# Varying a nanobody against a Chloroflexota DUF2283 domain-containing protein

Target sequence: MAFDAGQGHREEFGRERLQVKIYWQEIRRGQRLVMDADDHEEEIGGVRLNKGVYDAFAKTFGYDPGRAVKGIATLEQAKEFVESLRPWELFEGTQDLTVEEEVRSEPT

Starting nanobody: QLQLVESGGGLVQAGGSMRLSCAASGTDDIGSMGWHRQAPGKQRELVAKILARAAGYDDSVKGRFTISRDNTKNTVYLQMNSLKVEDTAVYYCAATLKGWGFEPYWGQGTQVTVSS

Predicted structure:
């Protein structure tokens, strides 16, 4: 049974259920992994082309700014590394989220 | 430019509580805000982070610390309860801008000292 304490009170409870999207976005020299929570965006990881190979990073607890690996051979492998660290889990309640399949275009 | 000013630090006995505040100014769209700390001789570490209302915590502070954000004042708070001597550190406020890289803006830091 879902409790509904009225429209005004539901709005207060509804704000605890954030609309969260996780997606890759193209950038000039790679891709960034973006978490968007109620139109608040944060880059939580990324891949950059550097001298013919890819450097990857993901934000994590324990190290500032996070975990990085250099020299990954392909874009796909670099993205897999970033996703394997599940950087969206910096935030509670995100364990069931998945990364969107479609890569979004570079912002203008 | 975005500027961050921390307040609320000081000396507290173990088992006590303290609330840190960080006011942001400079009128940019702020994405996430958070708190880091650096103990003597250690690397700075992320303690808590908030994006909109989504919060996350380092395991060492879960259940004891609460991050919250007042968007009308562009202010982030860290409520620290059940403080331990190992929580002694300089605490830094951090913020990132919407739509930009992961490099945060930093405050000047505020000392928190927990005595036994």
């Amino acid at each position: 049974m879902a409790f509904d304490a009225g429209q005004g009170h539901r709005e207060e409870f509804g704000r605890e259920r954030l609309q969260v999207k996780i997606y890759w976005q193209e950038i000039r020299r790679g891709q960034r992994l973006v978490m968007d929570a109620d139109d608040h965006e944060e880059e939580i990881g990324g891949v950059r082309l550097n001298k013919g190979v890819y450097d990857a990073f993901a934000k994590t607890f324990g190290y500032d700014p996070g975990r990085a690996v250099k020299g990954i051979a392909t874009l796909e492998q670099a993205k897999e590394f970033v996703e394997s660290l599940r950087p969206w889990e910096l935030f509670e309640g995100t364990q069931d989220l998945t990364v969107e399949e479609e890569v979004r275009s570079e912002p203008t | 430019q975005l500027q961050l000013v921390e307040s609320g630090g000081g000396l507290v006995q173990a088992g006590g509580s303290m609330r840190l505040s960080c006011a942001a100014s400079g009128t940019d769209d702020i994405g996430s805000m958070g708190w880091h700390r650096q103990a003597p001789g250690k690397q700075r570490e992320l303690v808590a982070k908030i994006l909109a209302r989504a919060a996350g915590y380092d395991d060492s502070v879960k259940g004891r610390f609460t991050i919250s954000r007042d968007n009308t004042k562009n202010t982030v708070y860290l409520q620290m309860n059940s403080l331990k001597v190992e929580d002694t550190a300089v605490y830094y406020c951090a913020a990132t801008l919407k739509g930009w890289g992961f490099e945060p803006y930093w405050g000047q830091g505020t000392q928190v000292t927990v005595s036994s």

The site on this DUF2283 protein is mostly strands and loops. It mixes nonpolar target residues (Leu18, Met35, Phe57, Phe61, Phe91) with acidic ones (Asp38, Glu42, Asp64), which initially pair with binder Arg53, Lys49 and Arg44, respectively.

All structures and outcomes here are computed predictions about the interface, not measurements. Numbering runs sequentially along each chain, not by an antibody scheme, and residues are the binder's unless marked as the target's.

## 1. Gly99→Ala

As long as Gly99→Ala is included, the binder is predicted to track the starting design closely. This CDR3 position loses its backbone hydrogen bond to target Arg32, apparently at little cost. The start remains the incumbent, or best design so far.

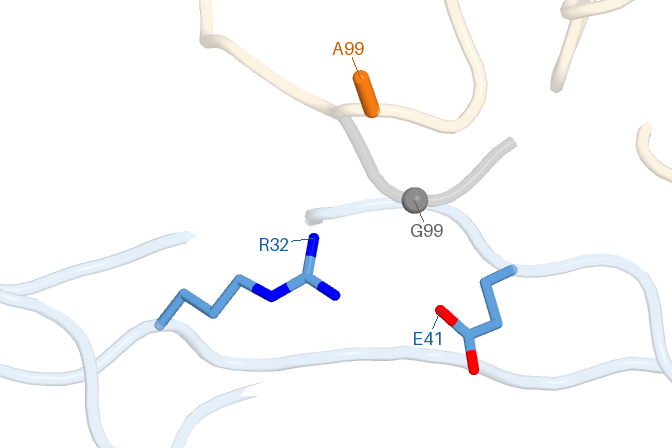
Gly99→Ala with target Arg32 and Glu41, showing the old side chain in gray, the new in orange and target residues in blue. Only one of the repeated predictions is pictured each time, with dashes for its possible hydrogen bonds; the description keeps to bonds found in a majority of the models.

## 2. Trp100→Gly

What Trp100→Gly produces is much tighter predicted binding. The tryptophan only grazes target Arg32 and Glu43, whereas the glycine backbone hydrogen-bonds to that arginine. Lys98 and Phe102 also gain hydrogen bonds, to target Asp39 and Lys59. Shedding a bulky, underused ring probably lets CDR3 settle closer. This becomes the incumbent.

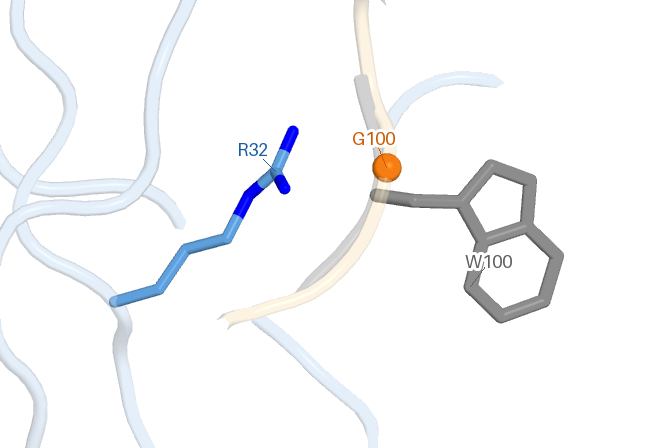
Trp100→Gly with target Arg32.

## 3. Ala52→Gln/Ala55→Val/Gly101→Arg

If we introduce Ala52→Gln/Ala55→Val/Gly101→Arg, we can expect roughly steady binding. Gln52 keeps target His40 but loses target Ala37, and Arg101 stays marginal. Val55 retains the backbone hydrogen bond to target Glu92, which needs no side-chain atoms. The incumbent stays.

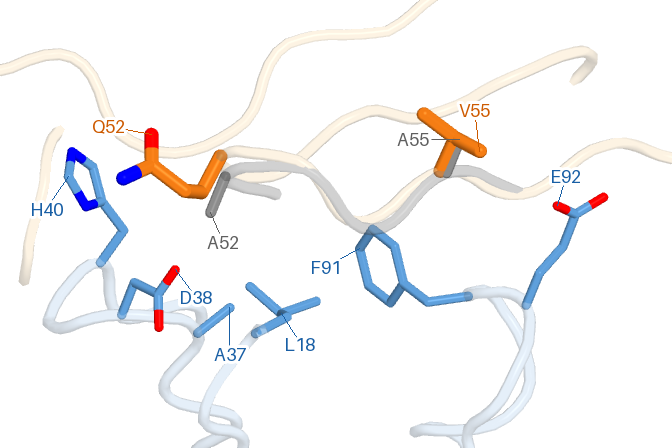
Ala52→Gln/Ala55→Val with target Ala37, His40 and Glu92.

## 4. Leu51→Thr/Arg53→Leu

On this prediction, Leu51→Thr/Arg53→Leu would make binding far weaker. In the incumbent, Leu51 nestles among target Met35, Ala37, His40, Glu42 and Phe91, while Arg53 forms a salt bridge with target Asp38. The variant cannot be placed reliably, so lost bulk and lost charge are only plausible causes. Neither edit is kept.

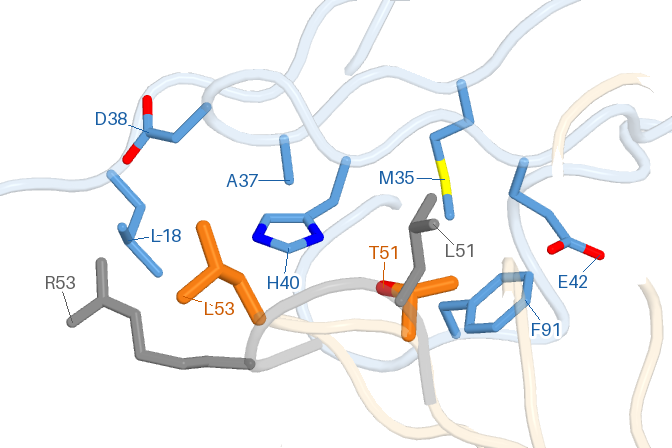
Leu51→Thr/Arg53→Leu with target Met35, Asp38 and Phe91.

## 5. Phe102→Ile

The prediction for Phe102→Ile is impaired binding. Phe102 spreads across target Glu43 to Gly45, Phe57 to Lys59, and Pro65. Isoleucine keeps only target Phe57 and Lys59 and loses the backbone hydrogen bond to the latter. A flat ring seems to cover this surface better than a branched chain, and Phe102 stays.

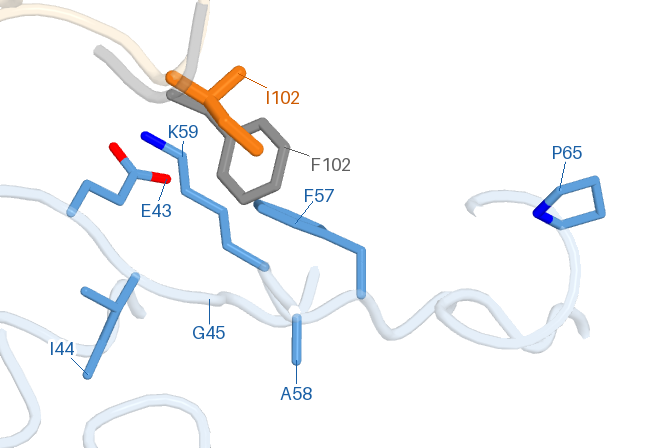
Phe102→Ile with target Gly45, Phe57, Lys59 and Pro65.

## 6. Leu51→Phe/Arg53→Lys

With Leu51→Phe/Arg53→Lys included, the binder is expected to fall far below the incumbent. Phe51 touches more of the target than leucine does, but Lys53 trades the salt bridge with target Asp38 for one with target Glu16. Lys98 and Gly100 lose their hydrogen bonds too. Crowding by the ring, the relocated charge or both may be responsible. Both edits are dropped.

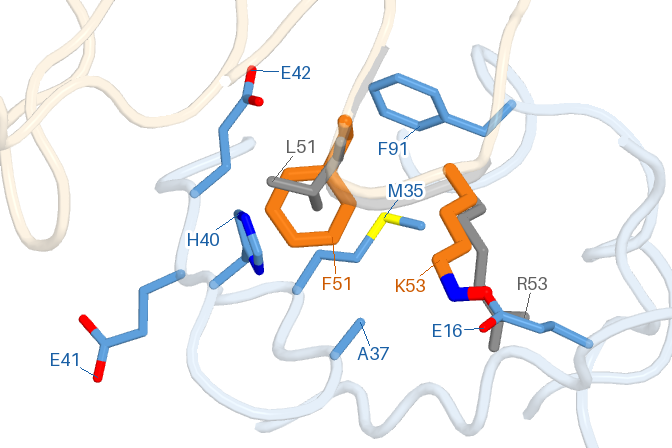
Leu51→Phe/Arg53→Lys with target Glu16, Met35, His40 and Phe91.

## 7. Gly31→Ala/Ala55→Thr

What Gly31→Ala/Ala55→Thr produces is tighter modelled binding. Ala31 rests against target His40, which glycine only brushes, and Thr55 preserves the backbone bond to target Glu92. Arg44 and Asp58 gain hydrogen bonds to the target backbone, though Lys98 and Gly100 lose theirs. The methyl at 31 may help, but neither edit is tested alone. Both enter the incumbent.

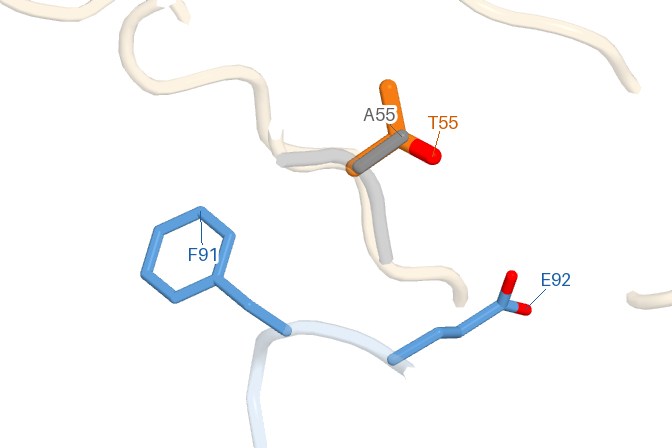
Ala55→Thr with target Phe91 and Glu92.

## 8. Ala31→Gly/Lys98→Arg/Phe102→Ile

If we introduce Ala31→Gly/Lys98→Arg/Phe102→Ile, we see looser predicted binding. Gly31 gives up close contact with target His40, while Arg98 hydrogen-bonds to it. In this incumbent's model, Phe102 lies over toward target Arg32 and Val34; Ile102 instead meets target Phe57 and Lys59. These mixed changes single out no cause, although design 5 makes isoleucine a suspect. The incumbent stands.

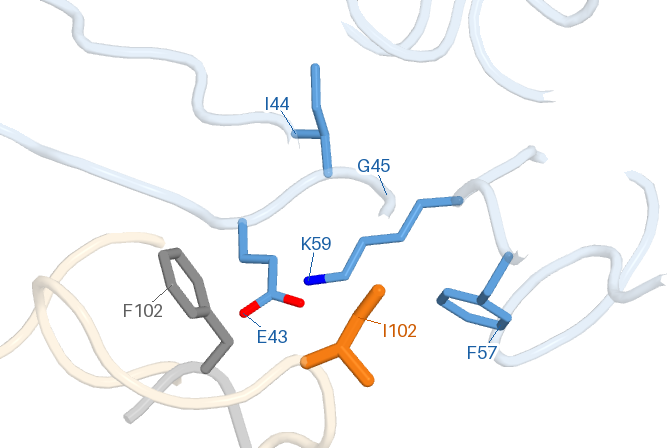
Phe102→Ile with target Glu43, Phe57 and Lys59, the old binder overlaid on the new pose.

## 9. Leu51→Arg/Ala52→Val/Gly56→Leu

On this prediction, Leu51→Arg/Ala52→Val/Gly56→Leu would weaken binding greatly. No dependable complex emerges. Arginine would bring charge to where Leu51 meets target Met35 and Phe91, and the other edits add bulk near target His40 and Phe61. Any of these could disrupt the fit, and none carries forward.

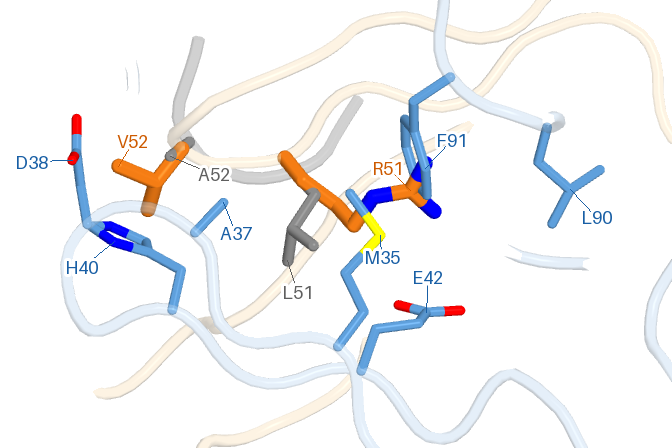
Leu51→Arg/Ala52→Val with target Met35, His40 and Phe91, the variant overlaid on the earlier design's pose.

## 10. Thr96→Ser/Lys98→Arg

For Thr96→Ser/Lys98→Arg, computed binding is essentially unaltered. Ser96 makes closer contact with target Glu42, and Arg98 exchanges contact with target His40 for a hydrogen bond to the backbone of target Asp39. Framework Arg44 and Leu46 lose backbone bonds, perhaps offsetting those gains. The incumbent is unchanged.

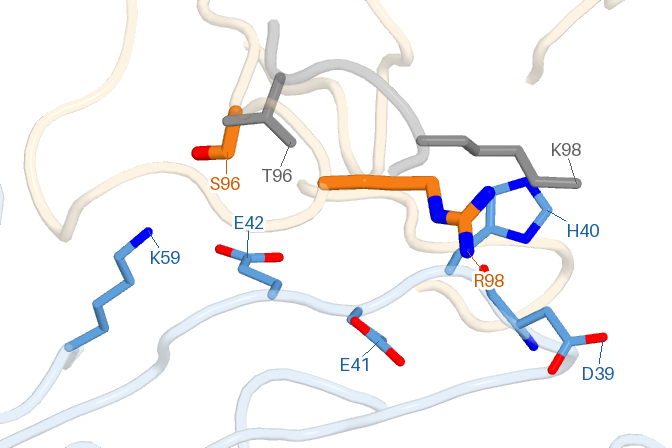
Thr96→Ser/Lys98→Arg with target Asp39, His40 and Glu42.

## 11. Ile30→Ser/Ala54→Leu/Thr96→Asn

As long as Ile30→Ser/Ala54→Leu/Thr96→Asn is included, the binder is predicted to outbind the incumbent. Where Ala54 reaches only target Phe91, leucine adds target Leu18 and Thr94. Asn96 sits against target Glu42 and hydrogen-bonds to target Lys59, while position 30 stays peripheral. Fuller nonpolar contact and a well-placed amide could each contribute. The whole set joins the incumbent.

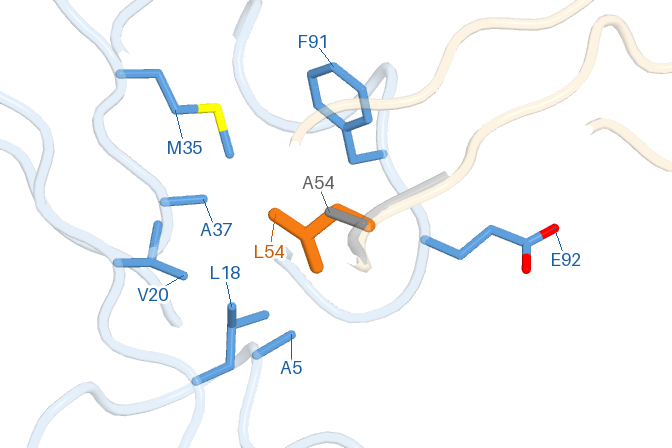
Ala54→Leu with target Leu18, Val20, Met35 and Phe91.

## 12. Gly101→Thr/Phe102→Ile

What Gly101→Thr/Phe102→Ile produces is weaker predicted binding. Thr101 finds no lasting partner, and the broad footprint of Phe102 shrinks to a glancing contact with target Glu43. Losing the ring is the likelier cause, given design 5. Neither edit is retained.

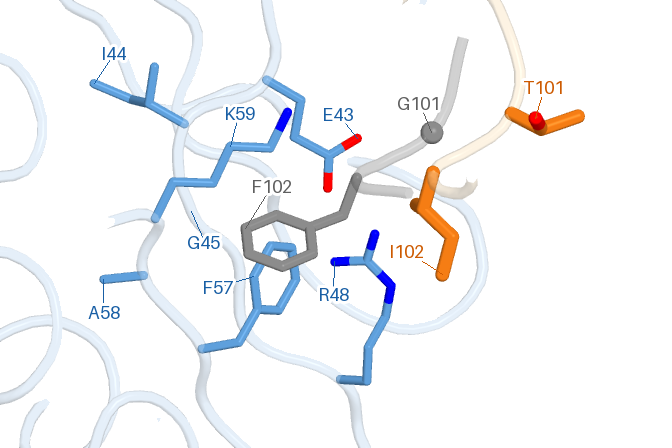
Gly101→Thr/Phe102→Ile with target Glu43, Phe57 and Lys59.

## 13. Gly56→Ala/Gly101→Ser/Phe102→Ile

If we introduce Gly56→Ala/Gly101→Ser/Phe102→Ile, we can expect looser binding. Ala56 firms up contact with target Phe61, Leu90 and Phe91, and Ser101 changes little. Ile102 holds only target Glu43, Phe57 and Lys59, and His36 and Asn96 lose hydrogen bonds. The added methyl apparently cannot compensate, so the incumbent stays.

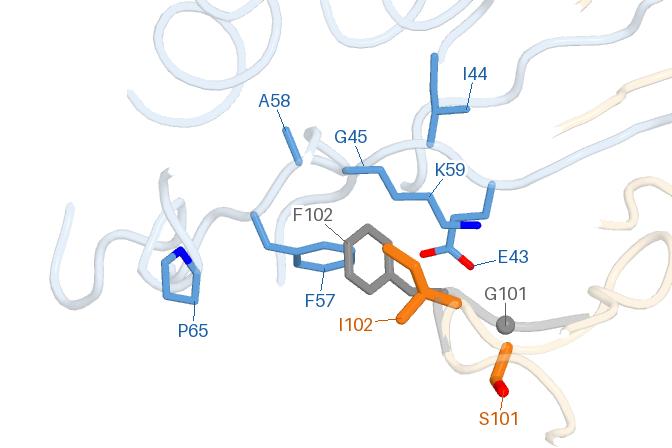
Gly101→Ser/Phe102→Ile with target Glu43, Phe57, Lys59 and Pro65.

## 14. Gly56→Ala/Phe102→Leu

On this prediction, Gly56→Ala/Phe102→Leu would make binding weaker. Ala56 makes the same contacts as in design 13, and leucine covers the same reduced patch as isoleucine. Arg44 also loses its salt bridge to target Asp64. Hydrophobicity alone seems insufficient at 102, and the pair is set aside.

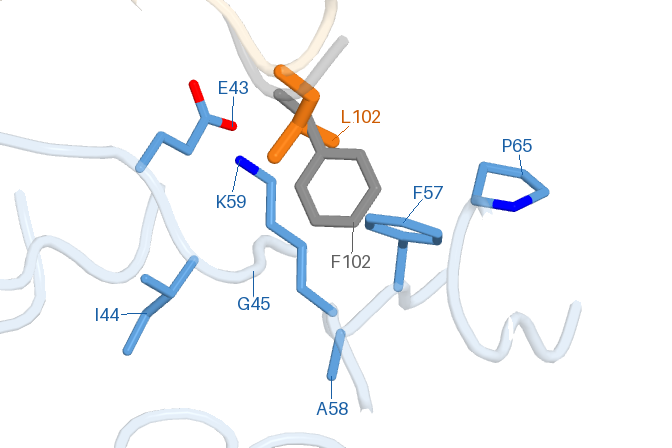
Phe102→Leu with target Glu43, Gly45, Phe57 and Lys59.

## 15. Leu51→Thr/Leu54→Asn

The prediction for Leu51→Thr/Leu54→Asn is severely impaired binding. Thr51 loses target Met35, Ala37 and His40, and Asn54 loses target Leu18 and Thr94. The binder shifts, breaking the links from His36 and Arg44 to target Asp64. Polar side chains probably anchor CDR2 poorly on this largely nonpolar patch. Both leucines stay.

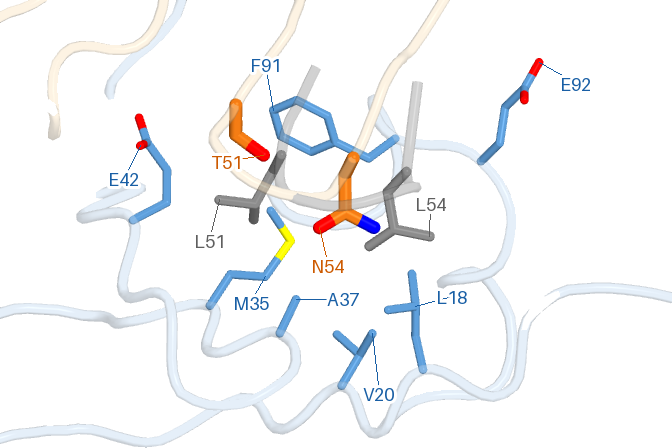
Leu51→Thr/Leu54→Asn with target Leu18, Met35, Ala37 and Phe91.

## 16. Leu54→Gln/Tyr57→Val/Leu97→Arg

With Leu54→Gln/Tyr57→Val/Leu97→Arg included, the binder is predicted to underperform the incumbent by a wide margin. Gln54 leaves target Leu18 and Thr94 and sets a polar side chain against target Val20 and Phe91, a plausible mismatch. Positions 57 and 97 hardly engage the target before or after, so contacts only partly explain so large a drop. The edits are discarded.

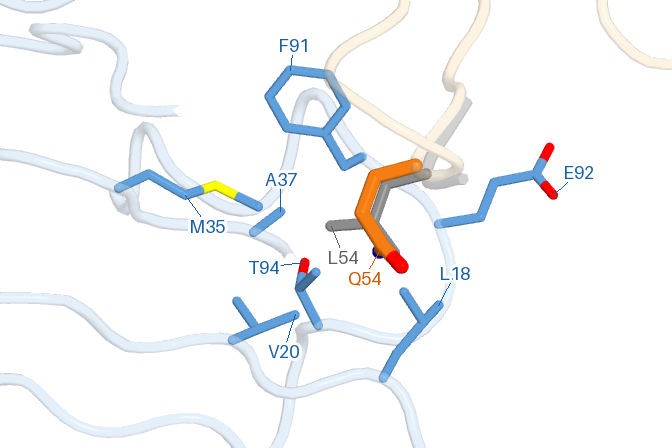
Leu54→Gln with target Leu18, Val20, Phe91 and Thr94.

## What this target wants

Design 11 is the best overall, predicted to bind far better than the start. It carries Ile30→Ser/Gly31→Ala/Ala54→Leu/Ala55→Thr/Thr96→Asn/Trp100→Gly.

Final nanobody: QLQLVESGGGLVQAGGSMRLSCAASGTDDSASMGWHRQAPGKQRELVAKILARLTGYDDSVKGRFTISRDNTKNTVYLQMNSLKVEDTAVYYCAANLKGGGFEPYWGQGTQVTVSS

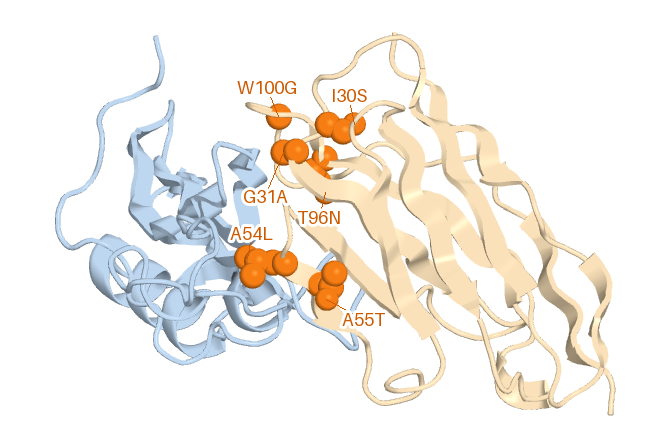
The final complex, with the target pale blue, the binder pale orange and side chains that differ from the start as orange spheres.

In CDR3, the predictions favor glycine over tryptophan at 100 and an aromatic Phe102 lying across the strands around target Gly45 and Phe57. Single edits support both preferences.

Combined edits suggest the rest: leucines at 51 and 54 for the patch around target Phe91, Arg53 for target Asp38, a small Ala31 against target His40, and a polar Asn96 for target Lys59. Ser32 and Lys49 engage target Glu42, while His36 and Arg44 engage target Asp64, though these binder positions are never varied.

The predictions disfavor aliphatic replacements for Phe102, and every design that replaces Leu51 or makes position 54 polar fares far worse. Position 55, which bonds through its backbone, appears more forgiving.